Student: Which surface of the target does this nanobody cover?

Tutor: A patch of helix and neighbouring strands on a transcriptional regulatory protein from Hyphomicrobiales. The interfaces are computer models, and every effect on binding is predicted from them, not measured.

Student: Here is the target: MKRLEENGAIEKYVAVLNHANLGYNNIAFVEITLDKHDDKVLDRFGTALSRIPEVMEAYLVTGDYDYLIKVVVRDTDHYERFLRQSLYRIPGIRQSRTTFGLRTLKRQISIDPSKAGPP

And the starting nanobody: QVKLQQSGGGLVQPGGSLRLSCAASESNIESSLVGWYRQAPGNQRELVATILSESLIKYADSVKGRFTISRDNAKNTVYLQMNNLEPGDTAVYYCNLKRLDIEDYGEGYWGQGTQVTVSS

Predicted structure:
Amino acid sequence: MKRLEENGAIEKYVAVLNHANLGYNNIAFVEITLDKHDDKVLDRFGTALSRIPEVMEAYLVTGDYDYLIKVVVRDTDHYERFLRQSLYRIPGIRQSRTTFGLRTLKRQISIDPSKAGPP
Amino acid sequence: QVKLQQSGGGLVQPGGSLRLSCAASESNIESSLVGWYRQAPGNQRELVATILSESLIKYADSVKGRFTISRDNAKNTVYLQMNNLEPGDTAVYYCNLKRLDIEDYGEGYWGQGTQVTVSS
Repeated sequence: MKRLEENGAIEKYVAVLNHANLGYNNIAFVEITLDKHDDKVLDRFGTALSRIPEVMEAYLVTGDYDYLIKVVVRDTDHYERFLRQSLYRIPGIRQSRTTFGLRTLKRQISIDPSKAGPP
Repeated sequence: QVKLQQSGGGLVQPGGSLRLSCAASESNIESSLVGWYRQAPGNQRELVATILSESLIKYADSVKGRFTISRDNAKNTVYLQMNNLEPGDTAVYYCNLKRLDIEDYGEGYWGQGTQVTVSS
């Protein structure tokens, strides 16, 4: 651990919470398509996404849509509020598509450093 | 324009069962919040159940364990299975569809209503 900290391989320390224990049993993956794609619009949208508490991960992606985000919610009412009060408050969204996670098969936050090997 | 065609309902004795259907046209229920609401005479319309996915469903406390909401994406239809019906379940039942894949989706779209009457 200490050698990895000294060379910057460890970015930070975090607690991994049991979201189900806290009542957050529902994971949604949201594909977001914007109306316009100039750099200024993309930067503003990404910043706004990063401020939304329900958004656990957010990525600017290649392909048929612009952003992929991972969202955790308690129930249908919470998901609707997230859309109405947070996501759709950000201007420029043409559409979104949501896929709900049924079962988590694997969740790994960091790679195993003992298997990373030398560069 | 989205249209919701309801079917099912009717008169049943206490303890009986009914199944309501709500078929959607010109919109995909997979990308929508679909739900059932009911209104008895003189009362406000109240939530019965909503569905976003097979794993994301909400029920009113008064119907938990007795009612089951489900959907068939191939038929673009949402169902409400109502078991162990009580006289207090007597109401007009409405389905509602809200498109959540676009900004500013509003109140959504309502079906025409289906009467359910539970009496001995």

Numbering runs sequentially along each chain, without an antibody scheme. I'm thinking about L56E in the binder's CDR2, where Leu56 rests against the target's Asn26, Asp75, Thr76 and Phe100. Worth it?

Tutor: Probably not; binding is predicted to fall. No reliable pose emerges, but a negative charge beside the target's Asp75 and Phe100 is plausibly a poor substitute for hydrophobic packing.

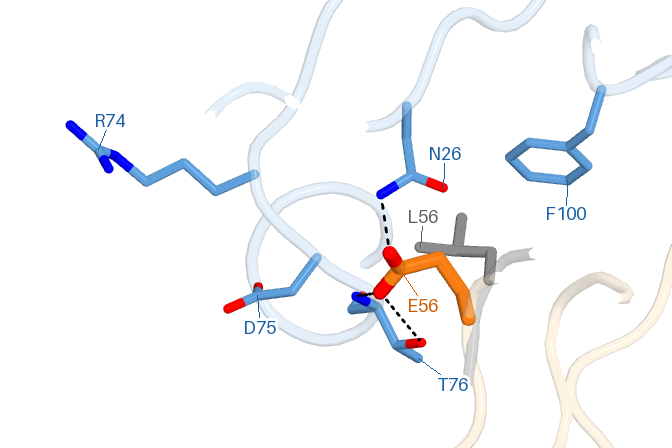
L56E, with the old side chain gray, the new one orange, and target residues including Asp75 and Phe100 blue. Here and below, any dashes link polar atoms that lie close in one sampled model; the text goes by what most predictions agree on, which may be fewer bonds.

Student: How does L56N, at that same leucine, alter the way the binder recognises the target?

Tutor: Predicted recognition worsens, again without a dependable pose. Asparagine is neutral, so charge alone cannot explain both losses. The site seems to prefer a nonpolar side chain.

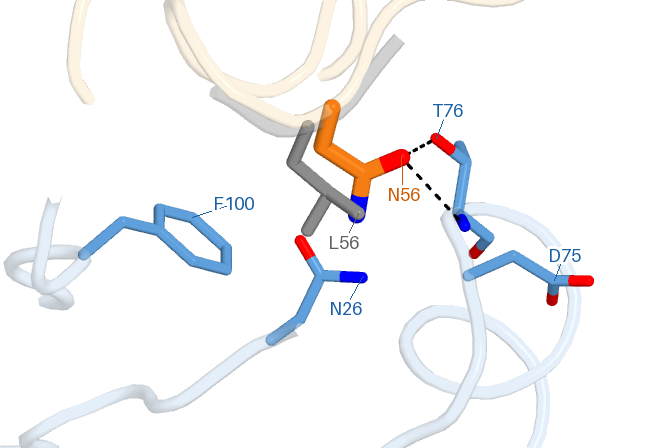
L56N beside the target's Asn26, Asp75, Thr76 and Phe100.

Student: If the L56Y variant were made, would it lose grip on the target?

Tutor: Yes, its grip is expected to loosen. Its placement is uncertain, though a rigid, bulky ring may fit badly where leucine sits. The parent sequence keeps Leu56.

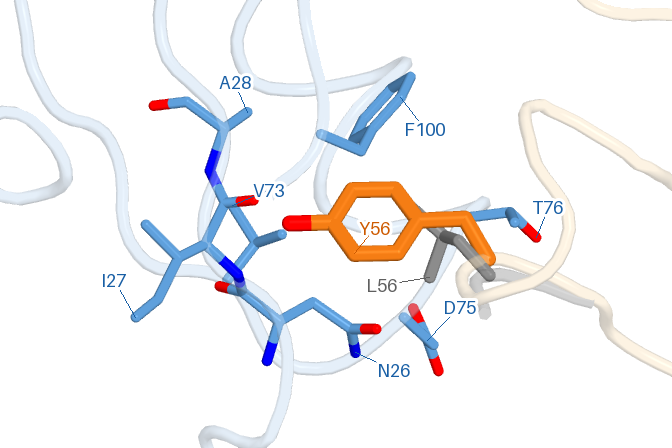
L56Y among target residues including Asn26, Val73, Asp75 and Phe100.

Student: Ser53, also in CDR2, touches the target's Phe100. Is S53F worth it?

Tutor: Not for binding; little difference is expected. The ring reaches the target's Thr98 as well as Phe100, but binder Leu52 loses contact with target Thr76, and binder Ile102 loses its backbone hydrogen bond to target Tyr88. These effects may cancel, and Ser53 stays.

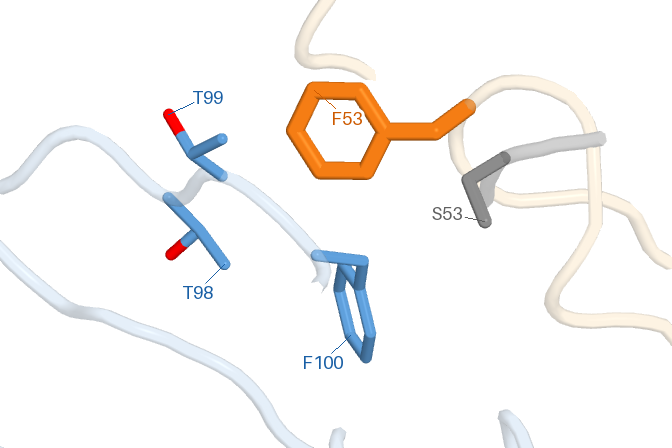
S53F next to the target's Thr98, Thr99 and Phe100.

Student: That backbone bond to Tyr88 is the only contact of Ile102, in CDR3. How does I102Y alter recognition?

Tutor: Recognition is predicted to improve. Tyr102 keeps that bond, adds a backbone bond to the target's Ser96, and lies against its Tyr88, Ile93 and Arg94. Nearby binder contacts rearrange, with Glu103 leaving target Tyr88 for Gln95 and Ser96, and Asp101 and Gly106 losing backbone bonds. The ring may help seat the loop between helix and strand. I102Y joins the parent sequence.

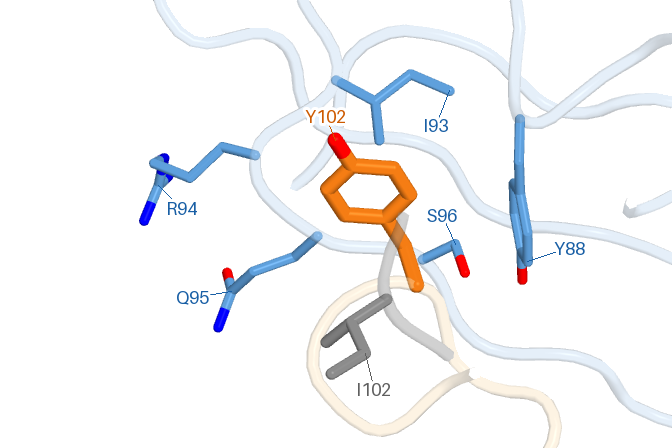
I102Y with the target's Tyr88, Ile93, Arg94, Gln95 and Ser96.

Student: Leu52 in CDR2 nestles against the target's Tyr79 and Phe100. Would an L52R design lose grip?

Tutor: Yes, its predicted grip loosens greatly, and no trustworthy pose is found. That aromatic patch probably suits a compact hydrophobic side chain much better than a long, charged one. Leu52 stays.

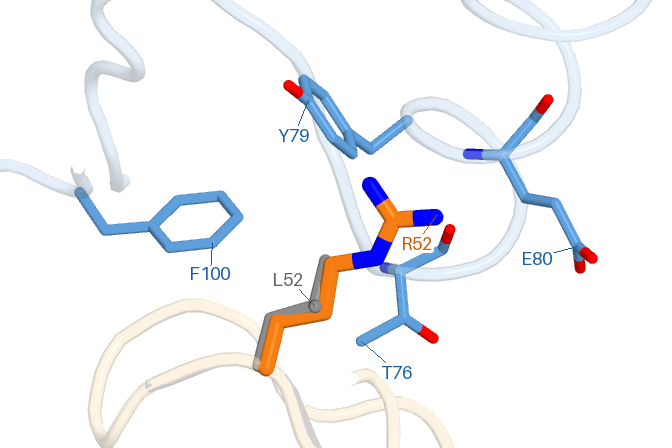
L52R laid onto the parent's pose, with the target's Thr76, Tyr79, Glu80 and Phe100.

Student: In the current parent sequence, Leu33 of CDR1 contacts the target's Thr76 and Glu80. Is L33T worthwhile?

Tutor: Probably not; binding is predicted to fall sharply. The pose is too uncertain to read, but the shorter, more polar threonine may fail to cover that part of the helix. Leu33 stays.

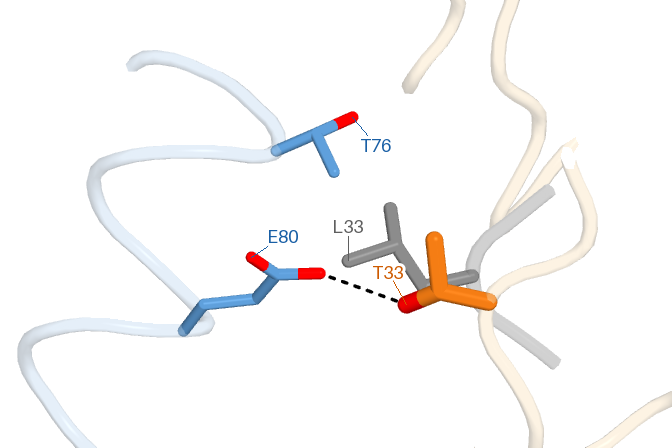
L33T near the target's Thr76 and Glu80.

Student: Asp101 in CDR3 leans on the target's Ser96. What does D101E do to recognition?

Tutor: It improves in the prediction. Glu101 lies against the target's Arg97 and forms a salt bridge with it, probably because the extra methylene brings the carboxylate within reach. Binder Tyr105 also picks up a hydrogen bond to target Glu80. This change is carried forward.

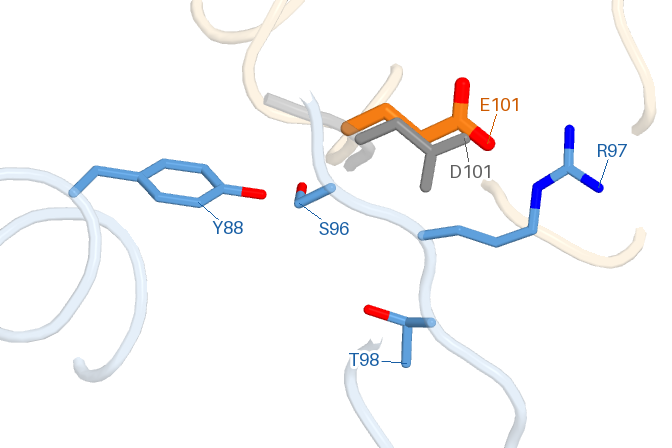
D101E with the target's Tyr88, Ser96, Arg97 and Thr98.

Student: Lys58 in CDR2 touches the target's Asp77 and forms a salt bridge with it. Would K58R loosen the grip?

Tutor: No, the modelled grip stays about the same. Arginine makes the same contacts, so either positive side chain seems to serve. The parent sequence keeps lysine.

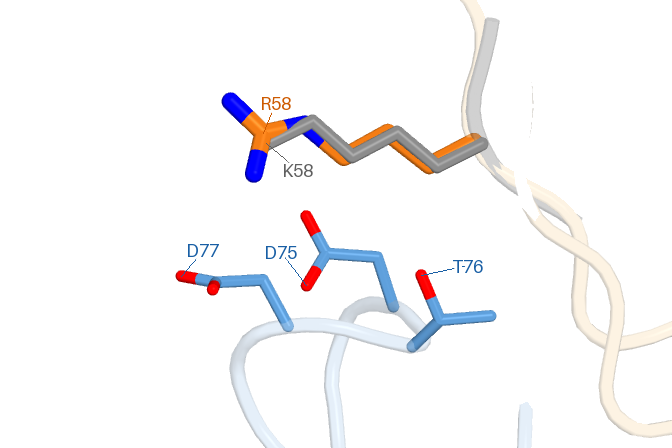
K58R beside the target's Asp75, Thr76 and Asp77.

Student: Consider S55R in CDR2 with E103R, Y105F and G108E in CDR3. Ser55 only grazes the target's Asn26, Gly101 and Leu102. Glu103 touches its Gln95 and bonds to its Ser96 backbone. Tyr105 bonds to its Glu80 and rests on its Arg84 and Tyr88, while Gly108 has no lasting contact. Worth it?

Tutor: Probably, yes. A gain in binding is predicted. Arg55 settles against target Leu102, and Arg103 hydrogen-bonds to the backbone of target Arg94. Phe105 gives up the hydroxyl's bond but covers the target's Leu83, Arg84 and Tyr88. Glu108 finds no steady partner. Better packing may contribute, though no single change can take the credit. All four enter the parent sequence.

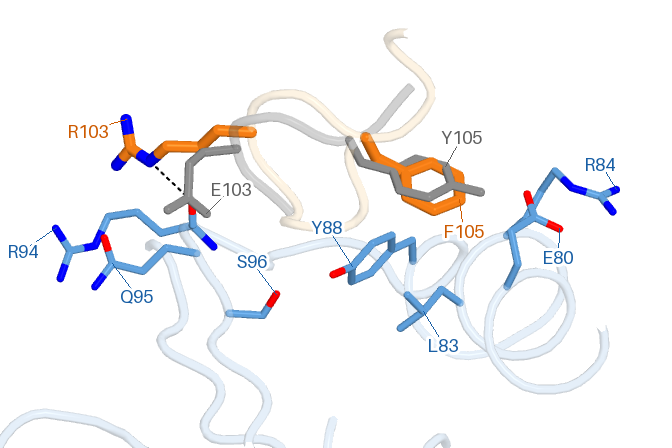
Y105F and E103R with target residues including Leu83, Arg84, Tyr88 and Arg94.

Student: With Phe105 now on the target's Leu83, Arg84 and Tyr88, how does F105P alter recognition?

Tutor: Predicted recognition becomes far worse. Proline merely brushes the target's Arg84. Losing the ring's broad contact is the likely cause, and proline may also distort the loop. Phe105 stays.

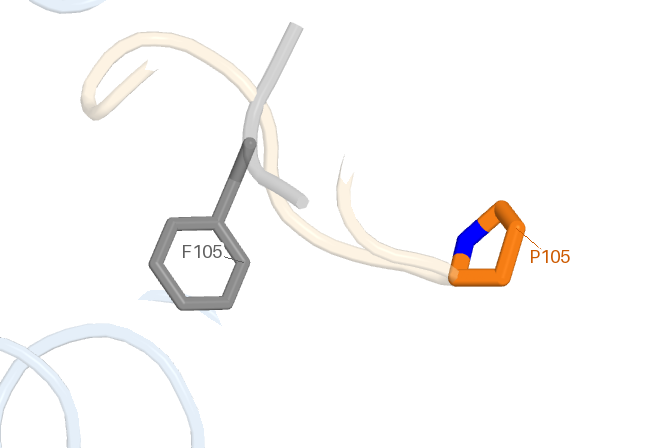
F105P, with the parent binder laid onto the variant's pose.

Student: The binder's Tyr102 now contacts the target's Tyr88, Ile93 and Gln95, with a backbone bond to Tyr88. Would reverting it, Y102I, cost grip?

Tutor: No, the expected grip is much the same. Isoleucine now reaches the target's Tyr88 and Ile93, and binder Phe105 gains contact with target Glu80. Tyrosine's earlier advantage therefore seems to depend on the surrounding sequence. With no gain from reverting, Tyr102 remains.

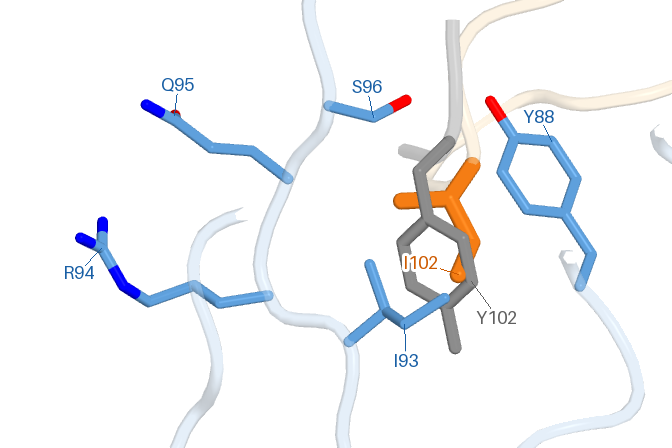
Y102I among target residues including Tyr88, Ile93 and Gln95.

Student: What about F105D, replacing the binder's ring on target Leu83, Arg84 and Tyr88? Worth it?

Tutor: Probably not; a large fall in binding is predicted. Aspartate forms a salt bridge with the target's Arg84, but the packing disappears. A charge pair apparently cannot repay the loss of that nonpolar contact, so the change is dropped.

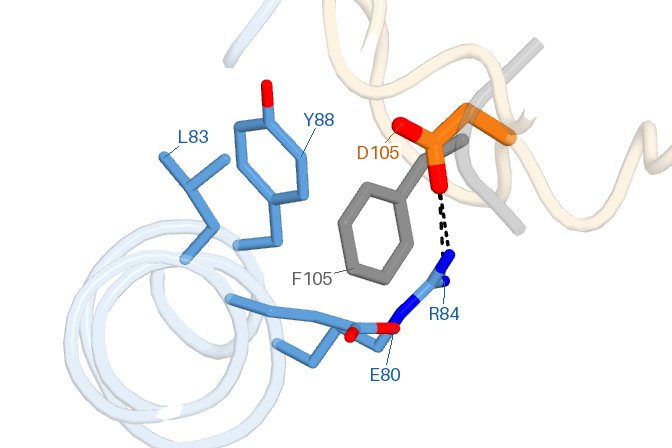
F105D with the target's Glu80, Leu83, Arg84 and Tyr88.

Student: Binder Ser53 still touches target Phe100. How does S53G affect recognition?

Tutor: Computed recognition is essentially unchanged. Glycine hardly reaches Phe100. Among other shifts, binder Leu56 gains the target's Val73 and Tyr79, while binder Lys58 loses its salt bridge. Since neither enlarging nor removing the side chain matters much, Ser53 probably contributes little. It stays.

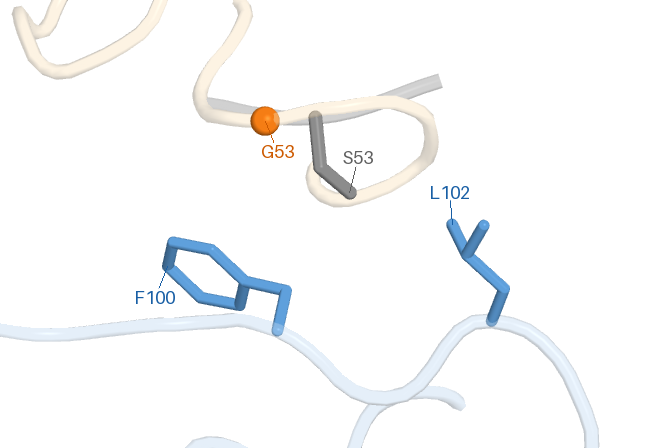
S53G near the target's Phe100 and Leu102.

Student: Take I29V, L56M, R103Q and F105Y together. Ile29 in CDR1 has no steady contact, and Leu56 sits against the target's Asn26, Asp75, Thr76 and Phe100. Arg103 bonds to its Arg94 backbone, and Phe105 covers its Leu83, Arg84 and Tyr88. Would this design lose grip?

Tutor: No, its grip is predicted to tighten. Val29 has no steady contact either, and Met56 retains the target's Asn26, Asp75 and Phe100. Gln103 touches target Gln95 and bonds to the Ser96 backbone, while Tyr105 rests on target Leu83 and Tyr88. Binder Glu101 gains contacts along the strand, including a bond to the backbone of target Thr98, though a few others vanish, such as binder Thr50's bond to target Thr76. A closer fit along the strand may explain the gain, but the changes cannot be judged separately. All four are kept.

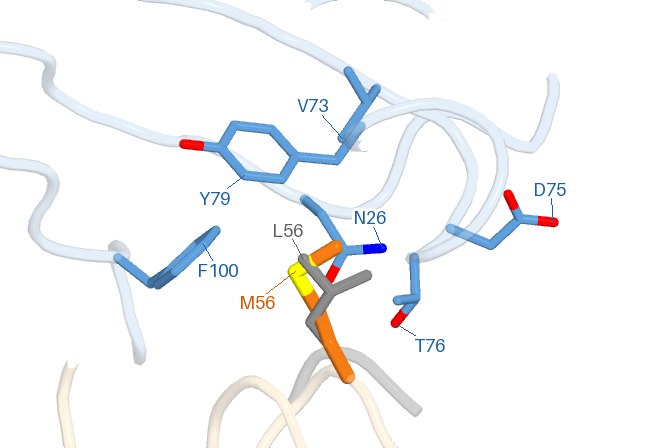
L56M among target residues including Asn26, Asp75, Thr76 and Phe100.

Student: Binder Lys58 still has its salt bridge to target Asp77. Is K58I worth it?

Tutor: Not for binding; no real difference is expected. Isoleucine only skims the target's Thr76, and binder Tyr105 loses contact with target Leu83. The salt bridge seems dispensable, perhaps because water competes for those charges. Lys58 stays.

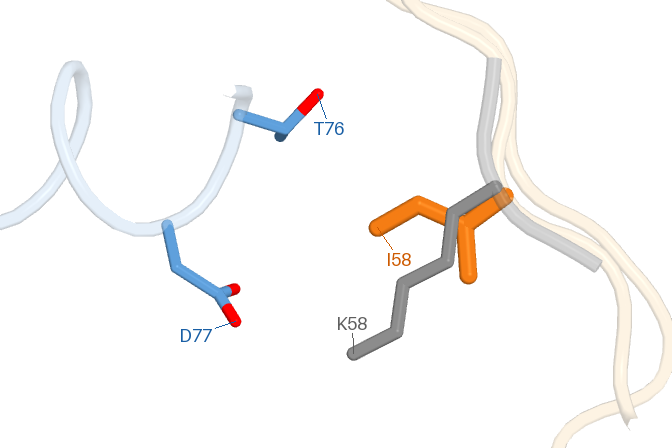
K58I beside the target's Thr76 and Asp77.

Student: Which design comes out best overall?

Tutor: The current parent sequence, predicted to bind far better than the start, with a confidently modelled interface. It carries I29V, S55R, L56M, D101E, I102Y, E103Q and G108E, with position 105 back at tyrosine.

Its sequence is: QVKLQQSGGGLVQPGGSLRLSCAASESNVESSLVGWYRQAPGNQRELVATILSERMIKYADSVKGRFTISRDNAKNTVYLQMNNLEPGDTAVYYCNLKRLEYQDYGEEYWGQGTQVTVSS

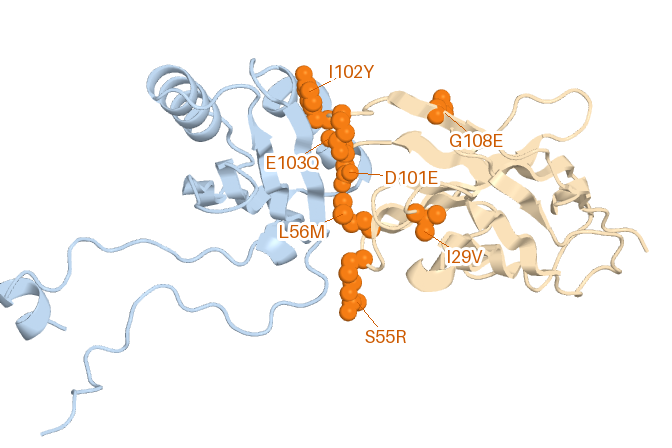
The final complex, with the target pale blue, the binder pale orange, and side chains that differ from the start as orange spheres.

Student: So what does this target want from a binder?

Tutor: The predictions favor hydrophobic cover in two places. Around the target's Thr76, Tyr79 and Phe100, they favor leucine at binder positions 33 and 52, and leucine or methionine at 56. Around its Leu83, Tyr88 and Ile93, they favor phenylalanine or tyrosine at binder position 105 and tyrosine at 102, where isoleucine can also serve in a suitable loop.

Along the target strand from Gln95 to Thr98, they favor glutamate over aspartate at binder position 101. The binder's Gln103 and Arg55 add hydrogen bonds to the target backbone, though their individual value is unknown, and positions 53 and 58 appear tolerant. The changes to avoid, by these predictions, are threonine at 33, arginine at 52, glutamate, asparagine or tyrosine at 56, and proline or aspartate at 105, even when a salt bridge is on offer.